The target is the Rho termination factor N-terminal domain-containing protein from Sphingomonas.

Target sequence: MKKIYLIGAAMVGTKLRYPSDGVIETSPEQADDLVKAGLARVDDLDSLKVDELRAIALAESVSVGPAVLKDDLIAAIRARRQNKA

Starting nanobody (both chains are numbered sequentially): QVQLVETGGGLVQAGGSLRLSCVASGGTLTLLQDGWFRQAPGKERDFVAGIFLDDGATYYQDSVKGRFTISRDNAKNTVYLQMNSLKPEDTAVYYCKALYQKSPGSRDYLDVWGRGTLVTVSS

Here is the predicted structure of the unmutated complex.
Amino acid sequence: MKKIYLIGAAMVGTKLRYPSDGVIETSPEQADDLVKAGLARVDDLDSLKVDELRAIALAESVSVGPAVLKDDLIAAIRARRQNKA
Amino acid sequence: QVQLVETGGGLVQAGGSLRLSCVASGGTLTLLQDGWFRQAPGKERDFVAGIFLDDGATYYQDSVKGRFTISRDNAKNTVYLQMNSLKPEDTAVYYCKALYQKSPGSRDYLDVWGRGTLVTVSS
């Protein structure tokens, strides 16, 4: 299973899904198809280091507080991506 | 009612240097992070550099690493972008952004953007 987030509405399996649904887990093959189509991007946040996550937060204009835990930083990035839809 | 004002933009030859300044005024909110973004004609606004105030950590877009330096003078409420070895592809309107905490202990944040300053790098 692979984690993705949608850029726009897309069929994932048999269901129509939306960016507001947040992180979606699907087969690697379907994930690759959606990314190739420009409808999704890979969510690899759980595998990143705190320094990498802080850089993403700055680059994606994610509002985060001081002394944030890794899990809180990941949640903030995902929430920002979800709300941009 | 925090306001951000960028200065220091202008025309410079390739290989030259500029220093941008962004002065914050009109507020007492706790600053959490500063950033510089840029927008080239016909393109979306892109991240350039950022700094977290809690530990002073800085981050840069790959294309500017080693050439640009973000820094901050807390006493003057000013964030700087030192741009060295400028290239024509650095031509853009440069915007500063600041993230403030509206209330202690809450996740109620305020993003403030500056008006932008034009940087033109000629060959």
């Amino acid at each position: 299973m692979k984690k993705i987030y949608l850029i726009g509405a897309a069929m994932v399996g048999t269901k129509l899904r939306y960016p507001s649904d947040g992180v979606i887990e699907t087969s690697p093959e379907q994930a690759d198809d959606l990314v190739k189509a420009g409808l999704a991007r890979v969510d690899d946040l759980d595998s990143l280091k705190v320094d990498e996550l802080r850089a993403i937060a700055l680059a994606e204009s994610v509002s985060v507080g001081p002394a944030v835990l890794k899990d809180d930083l990941i949640a903030a990035i995902r929430a920002r991506r979800q709300n941009k839809a | 009612q925090v306001q951000l004002v960028e200065t220091g933009g202008g025309l410079v030859q390739a290989g030259g240097s500029l220093r941008l300044s962004c002065v914050a005024s009109g507020g007492t909110l706790t600053l959490l992070q500063d950033g510089w973004f840029r927008q080239a004609p016909g393109k979306e606004r892109d991240f350039v550099a950022g700094i977290f105030l809690d530990d002073g950590a800085t981050y840069y877009q790959d294309s500017v690493k080693g050439r640009f330096t973000i820094s901050r003078d807390n006493a003057k409420n000013t964030v700087y972008l030192q741009m060295n070895s400028l290239k024509p592809e650095d031509t853009a309107v440069y915007y500063c952004k600041a993230l403030y905490q509206k209330s202690p202990g809450s996740r109620d944040y305020l993003d403030v953007w500056g008006r932008g300053t034009l940087v033109t790098v000629s060959s």

All structures and binding effects described here are computed predictions, not laboratory measurements.

## Design 1: Q33F, D54K

In the starting nanobody, the first parent, Q33 in CDR1 rests against target L58, and D54 in CDR2 forms a salt bridge with target R54. Substituting both gives a large predicted loss, with no reliable pose. Lysine may repel the arginine, though the added phenylalanine could also be responsible.

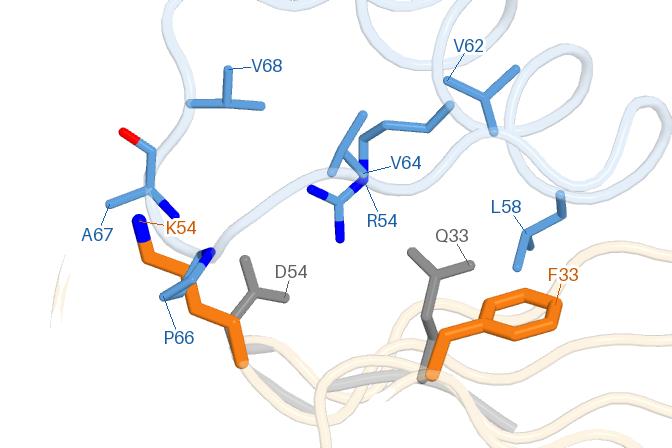
Q33F and D54K overlaid on the parent's pose near target R54 and L58, with old side chains gray, new ones orange and target residues blue. Each close-up shows one of several predicted models, with close polar atoms joined by dashes; the text goes by what most predictions agree on, which may be fewer bonds.

## Design 2: I51F, L99I

Binder I51 in CDR2 grazes target L58, while L99 in CDR3 packs against target S63. The pair is predicted to be harmless but is not kept. Both contacts persist, suggesting that these hydrophobic swaps are tolerated, and new hydrogen bonds elsewhere bring no evident benefit.

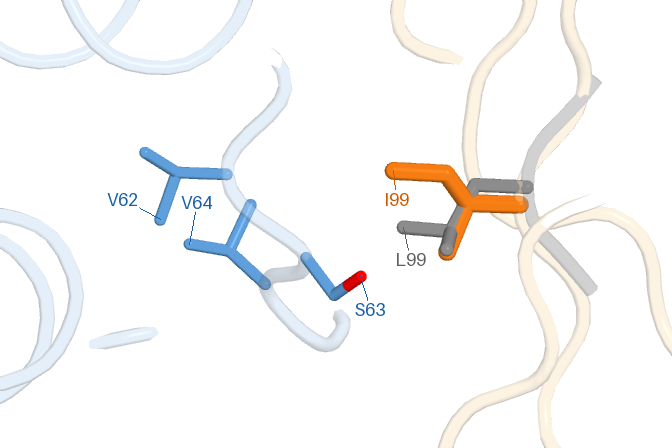
L99I beside target V62, S63 and V64.

## Design 3: D54G, Y59E, L99Y

Binder Y59 in CDR2 lies across target helix residues D51, R54, A55 and L58, hydrogen-bonding to R54. Binder D54 and L99 contact target R54 and S63, respectively. The substitutions are predicted to diminish binding. The pose is uncertain, but losing a salt bridge and an aromatic surface together may be costly.

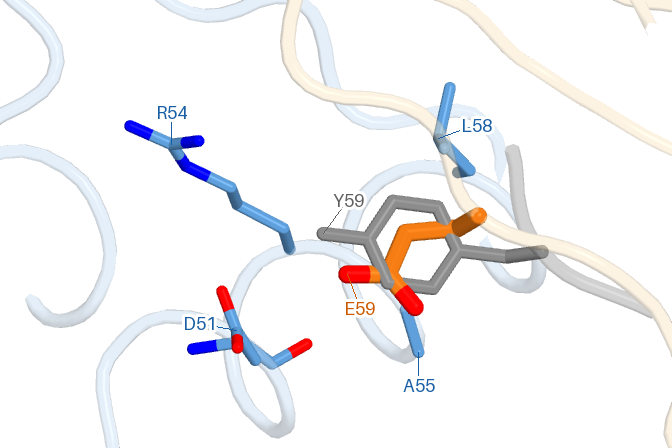
Y59E beside target D51, R54, A55 and L58.

## Design 4: G50L, F52I, Y59W

All three CDR2 positions meet target L58: G50 lightly, F52 while also covering target R54 and V64, and Y59 along the helix. This combination is predicted to be very harmful. No dependable pose emerges, perhaps because the reshaped surface no longer fits the helix.

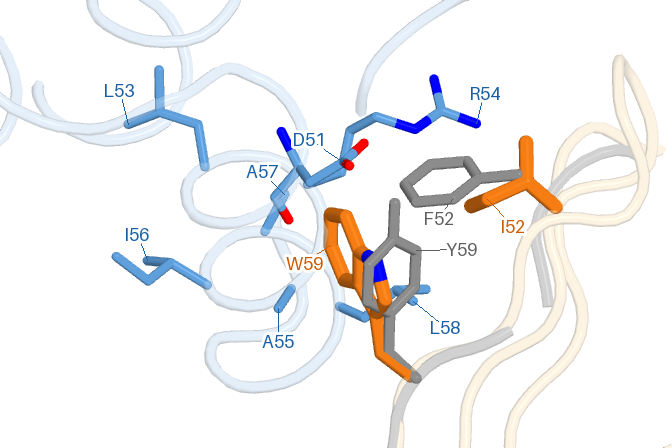
Y59W and F52I overlaid on the parent's pose near target R54, A55 and L58.

## Design 5: L32A, G50D, I51P

Binder L32 in CDR1 brushes the target loop at V64, G65 and P66, and binder G50 and I51 skim target L58. A large predicted loss follows, leaving the pose unresolved. Aspartate may be unwelcome beside a hydrophobic leucine, and proline could distort CDR2.

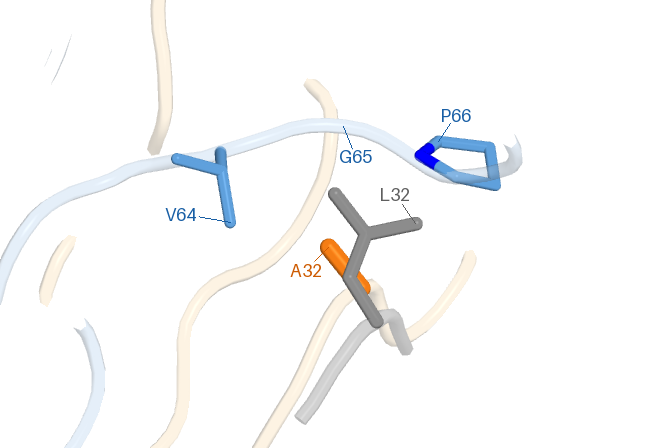
L32A overlaid on the parent's pose near target V64, G65 and P66.

## Design 6: D55L

Like its CDR2 neighbor D54, binder D55 forms a salt bridge with target R54. Replacing it is predicted to be harmful. Leucine finds no stable contact, so the likely cost is a charge pair lost without compensation.

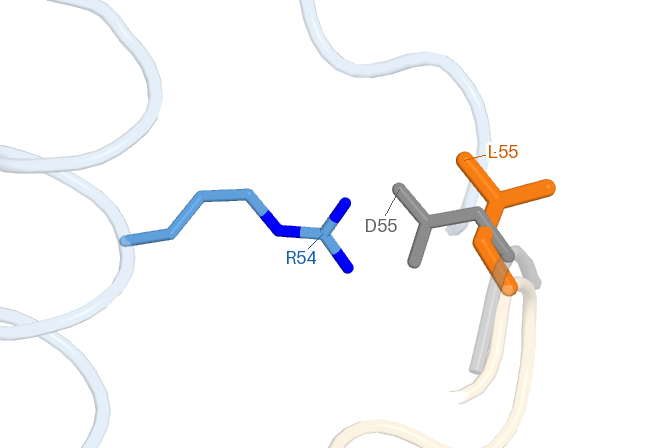
D55L beside target R54.

## Design 7: D54K, A57R, D111T

Binder D54 pairs with target R54, which binder A57 just reaches, and D111 in CDR3 lightly contacts target S61 and S63. Predicted binding diminishes sharply, and the nanobody cannot be placed reliably. Two new positive charges near target R54 suggest repulsion, although no substitution is tested alone.

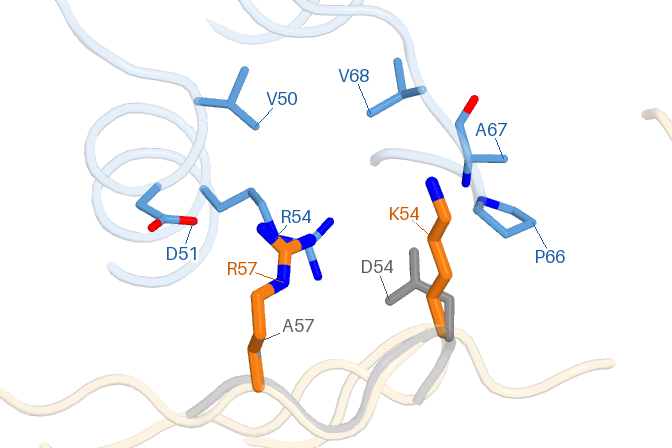
A57R and D54K overlaid on the parent's pose near target D51, R54 and P66.

## Design 8: D111E

Binder D111, only just touching target S61 and S63, is lengthened by one methylene group. The result is a predicted gain, and this design becomes the parent. E111 hydrogen-bonds to target S61 and forms a salt bridge with target R80, probably thanks to its longer reach. Binder K97 also gains a hydrogen bond to the backbone of target L58.

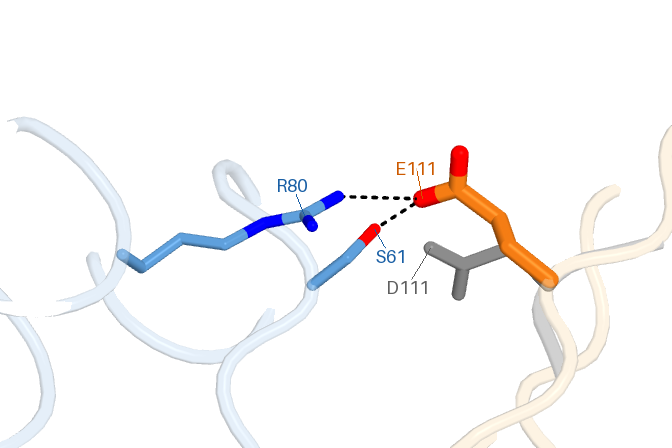
D111E near target S61 and R80, with the earlier binder overlaid on the new pose.

## Design 9: F52Y, D54E, L99H

In this parent, F52 packs against target R54 and L58, D54 against target P66, and L99 against target S61. The substitutions are predicted to boost binding, and all are carried forward.

Y52 keeps the aromatic packing and hydrogen-bonds to the backbone of target R54. E54 bonds to the backbone of target A67, and H99 to target S63. Some contacts elsewhere disappear, but adding polar partners while preserving packing plausibly outweighs that. The credit belongs to the set.

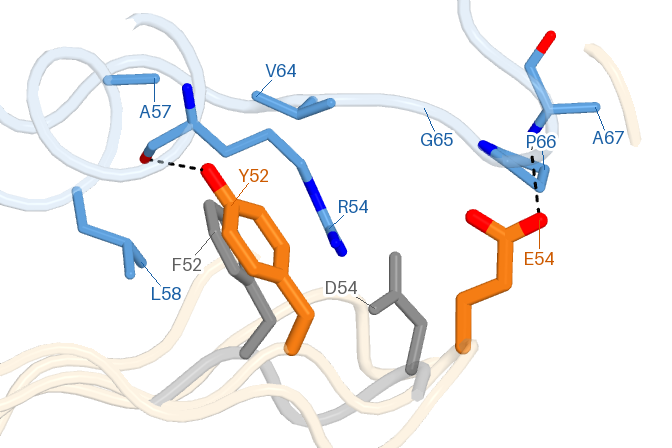
F52Y and D54E near target R54, L58, P66 and A67.

## Design 10: L32Y

Binder L32 has only glancing contact with target V64, G65 and P66. Tyrosine here is predicted to diminish binding greatly. Its ring packs against target G65 and P66, so the contacts do not explain the loss. Touching more of the target need not mean a better fit.

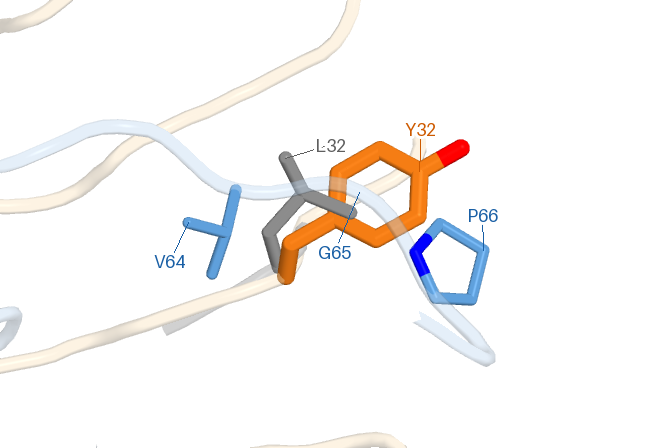
L32Y beside target V64, G65 and P66.

## Design 11: R107S

Binder R107 in CDR3 began in a salt bridge with target D72 but now scarcely reaches it. The substitution is predicted to be harmless, and the parent stays. Serine makes no lasting contact, suggesting that the arginine contributes little.

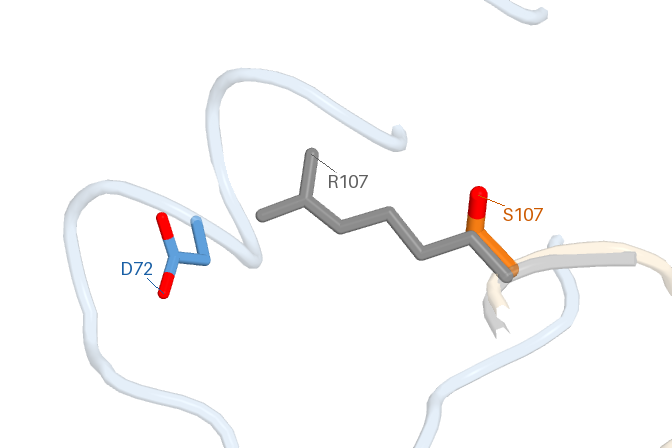
R107S near target D72.

## Design 12: L32E, H99E

Binder L32 borders the target loop, while H99 lies along target S61, V62 and S63, hydrogen-bonding to the last. The predicted loss is large. E99 retains that bond but packs only against S61, and E32 grazes target V64. Binder Q33 and E54 lose backbone bonds to target V64 and A67, so the paired acids may unsettle the fit along this loop.

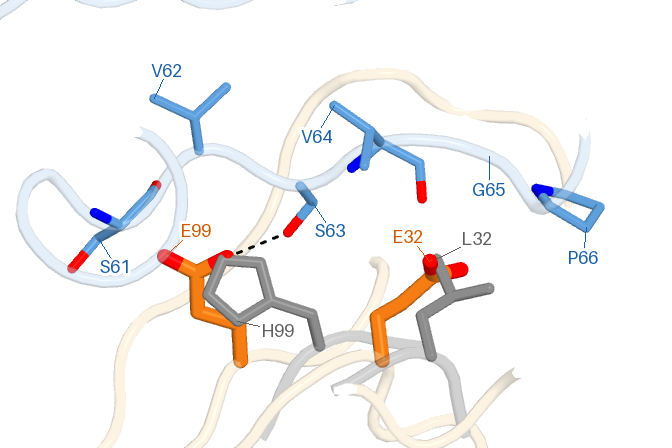
H99E and L32E along the target loop from S61 to P66.

## Design 13: L32F, Y52F

Binder L32 skims target V64 through P66, and Y52 hydrogen-bonds to the backbone of target R54. Phenylalanine at both is predicted to be very harmful. F32 presses on target V64, while F52 keeps its packing without the bond. The missing hydroxyl may matter, but design 10 suggests that a ring at position 32 could be enough.

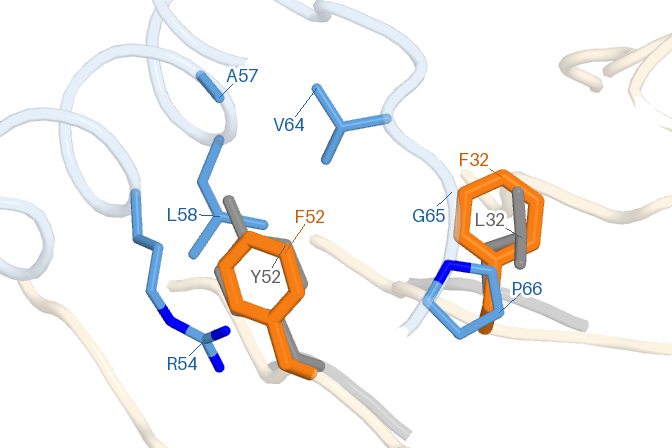
Y52F and L32F near target R54, L58 and V64.

## Design 14: Y59E

Binder Y59 hydrogen-bonds to target D51 and covers target R54, A55 and L58. Predicted binding is essentially unchanged, and the parent is retained. E59 still packs against A55 and L58, which may suffice. The loss in design 3 may therefore reflect its other substitutions or its different parent.

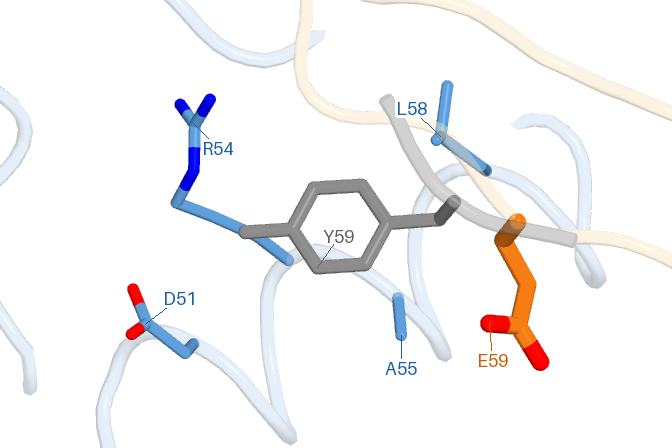
Y59E against target D51, R54, A55 and L58.

## Design 15: Q33I, H99G

Binder Q33 touches target L58 and hydrogen-bonds to the backbone of target V62 and V64, while H99 lines target S61 through S63. Changing both brings a predicted loss. The pose shifts, I33 has no consistent contact, and G99 hardly reaches target S63. Neither offers side-chain hydrogen bonds, which probably loosens the hold on the loop.

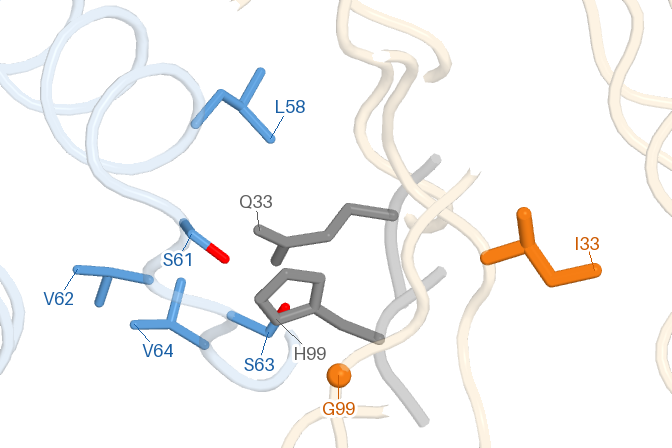
H99G and Q33I near target L58, V62, S63 and V64.

## Design 16: D55E, H99V, E111S

Binder D55 and E111 form salt bridges with target R54 and R80, respectively, and H99 hydrogen-bonds to target S63. The trio is predicted to be harmless but is not adopted. In a shifted pose, E55 brushes target P66, V99 packs against target S61, and S111 hydrogen-bonds to that serine. New contacts from binder L32 and Q33 to target S63 may offset the lost salt bridges.

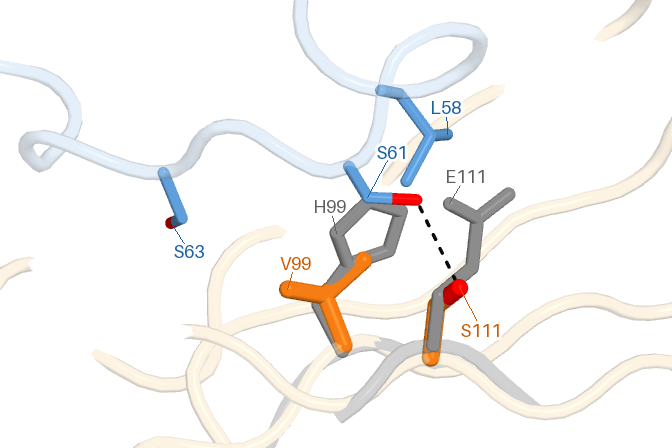
H99V and E111S near target S61 and S63, with the parent overlaid on the new pose.

## Design 17: I51K, K97S

Binder I51 is in marginal contact with target L58, and K97 in CDR3 rests on target S61. The pair is predicted to be helpful and becomes the parent. K51 remains marginal and S97 has no stable contact. Elsewhere, binder F37 gains packing against target A59, and binder Y59 and H99 gain hydrogen bonds to target R54 and S61. The benefit seems indirect, perhaps from neighbors settling closer.

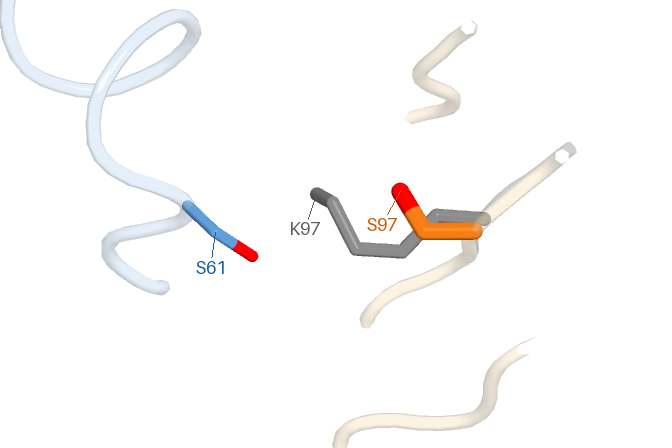
K97S beside target S61.

## Design 18: L32F, Y52D, Y109W

Binder L32 grazes the target loop, Y52 covers target R54, L58 and V64, and Y109 in CDR3 lies against target S63 and G65. The outcome is a large predicted loss, without a trustworthy pose. Losing the ring at 52 or adding one at 32 could explain it, leaving the tryptophan's effect unknown.

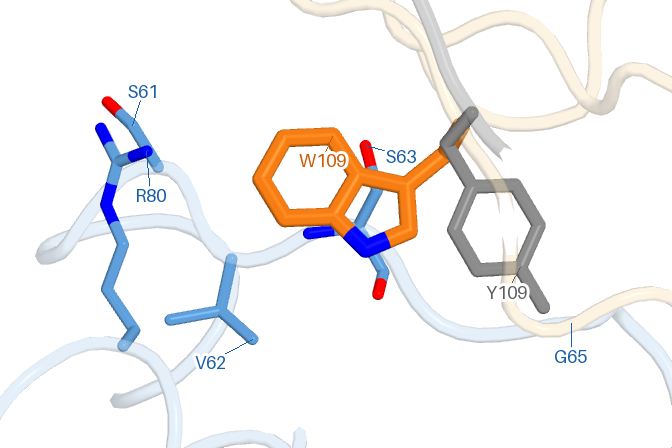
Y109W near target S63, G65 and R80.

## Design 19: G50L, Y52T, Y59V

Binder G50 just meets target L58, while Y52 and Y59 both pack against that leucine and hydrogen-bond to target R54. These substitutions are predicted to diminish binding severely. No reliable pose is found. As in design 4, crowding position 50 and removing the ring at 52 may spoil the fit to the helix.

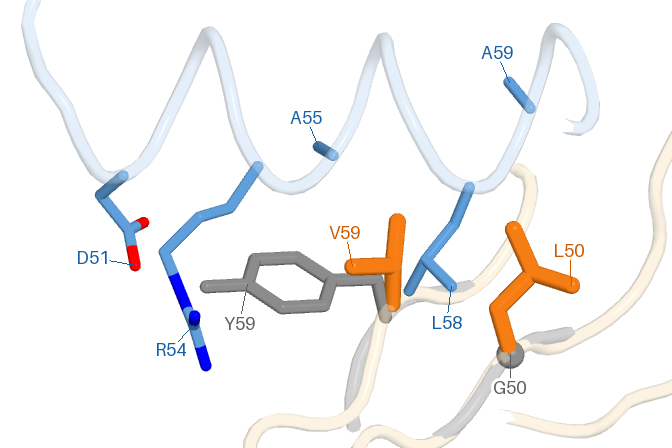
Y59V and G50L overlaid on the parent's pose near target R54, A55 and L58.

## What the predictions favor

Design 17 is the best overall, a large predicted gain over the start with a confidently modelled interface. It carries I51K, F52Y, D54E, K97S, L99H and D111E.

Final sequence: QVQLVETGGGLVQAGGSLRLSCVASGGTLTLLQDGWFRQAPGKERDFVAGKYLEDGATYYQDSVKGRFTISRDNAKNTVYLQMNSLKPEDTAVYYCSAHYQKSPGSRDYLEVWGRGTLVTVSS

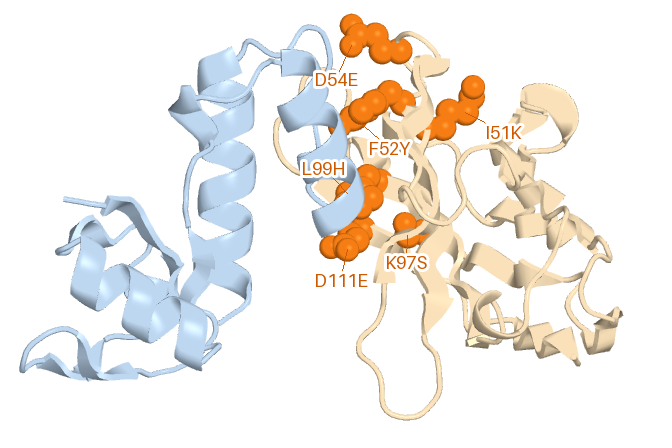
The final complex, with the target pale blue, the binder pale orange and side chains that differ from the start as orange spheres.

The predictions favor an aromatic surface against the target helix around L58 and A59, supplied by binder F37, F47, Y52 and Y59. Every design lacking a ring at 52 fares poorly, though always with other substitutions, whereas position 59 tolerates glutamate.

Along the target loop from S61 to A67, they favor hydrogen-bonding side chains, namely binder Q33, E54 and H99, with Y109 adding packing. Acidic binder residues D55 and E111 suit target R54 and R80, although a shifted pose can apparently compensate for those salt bridges. Binder K51 and S97 are favored as a pair despite little direct contact.

In the binder, the predictions argue against aromatic residues at 32 and leucine at 55. On the weaker evidence of combined substitutions, they also favor keeping glycine at 50 and avoiding positive charge at 54 and 57, beside target R54.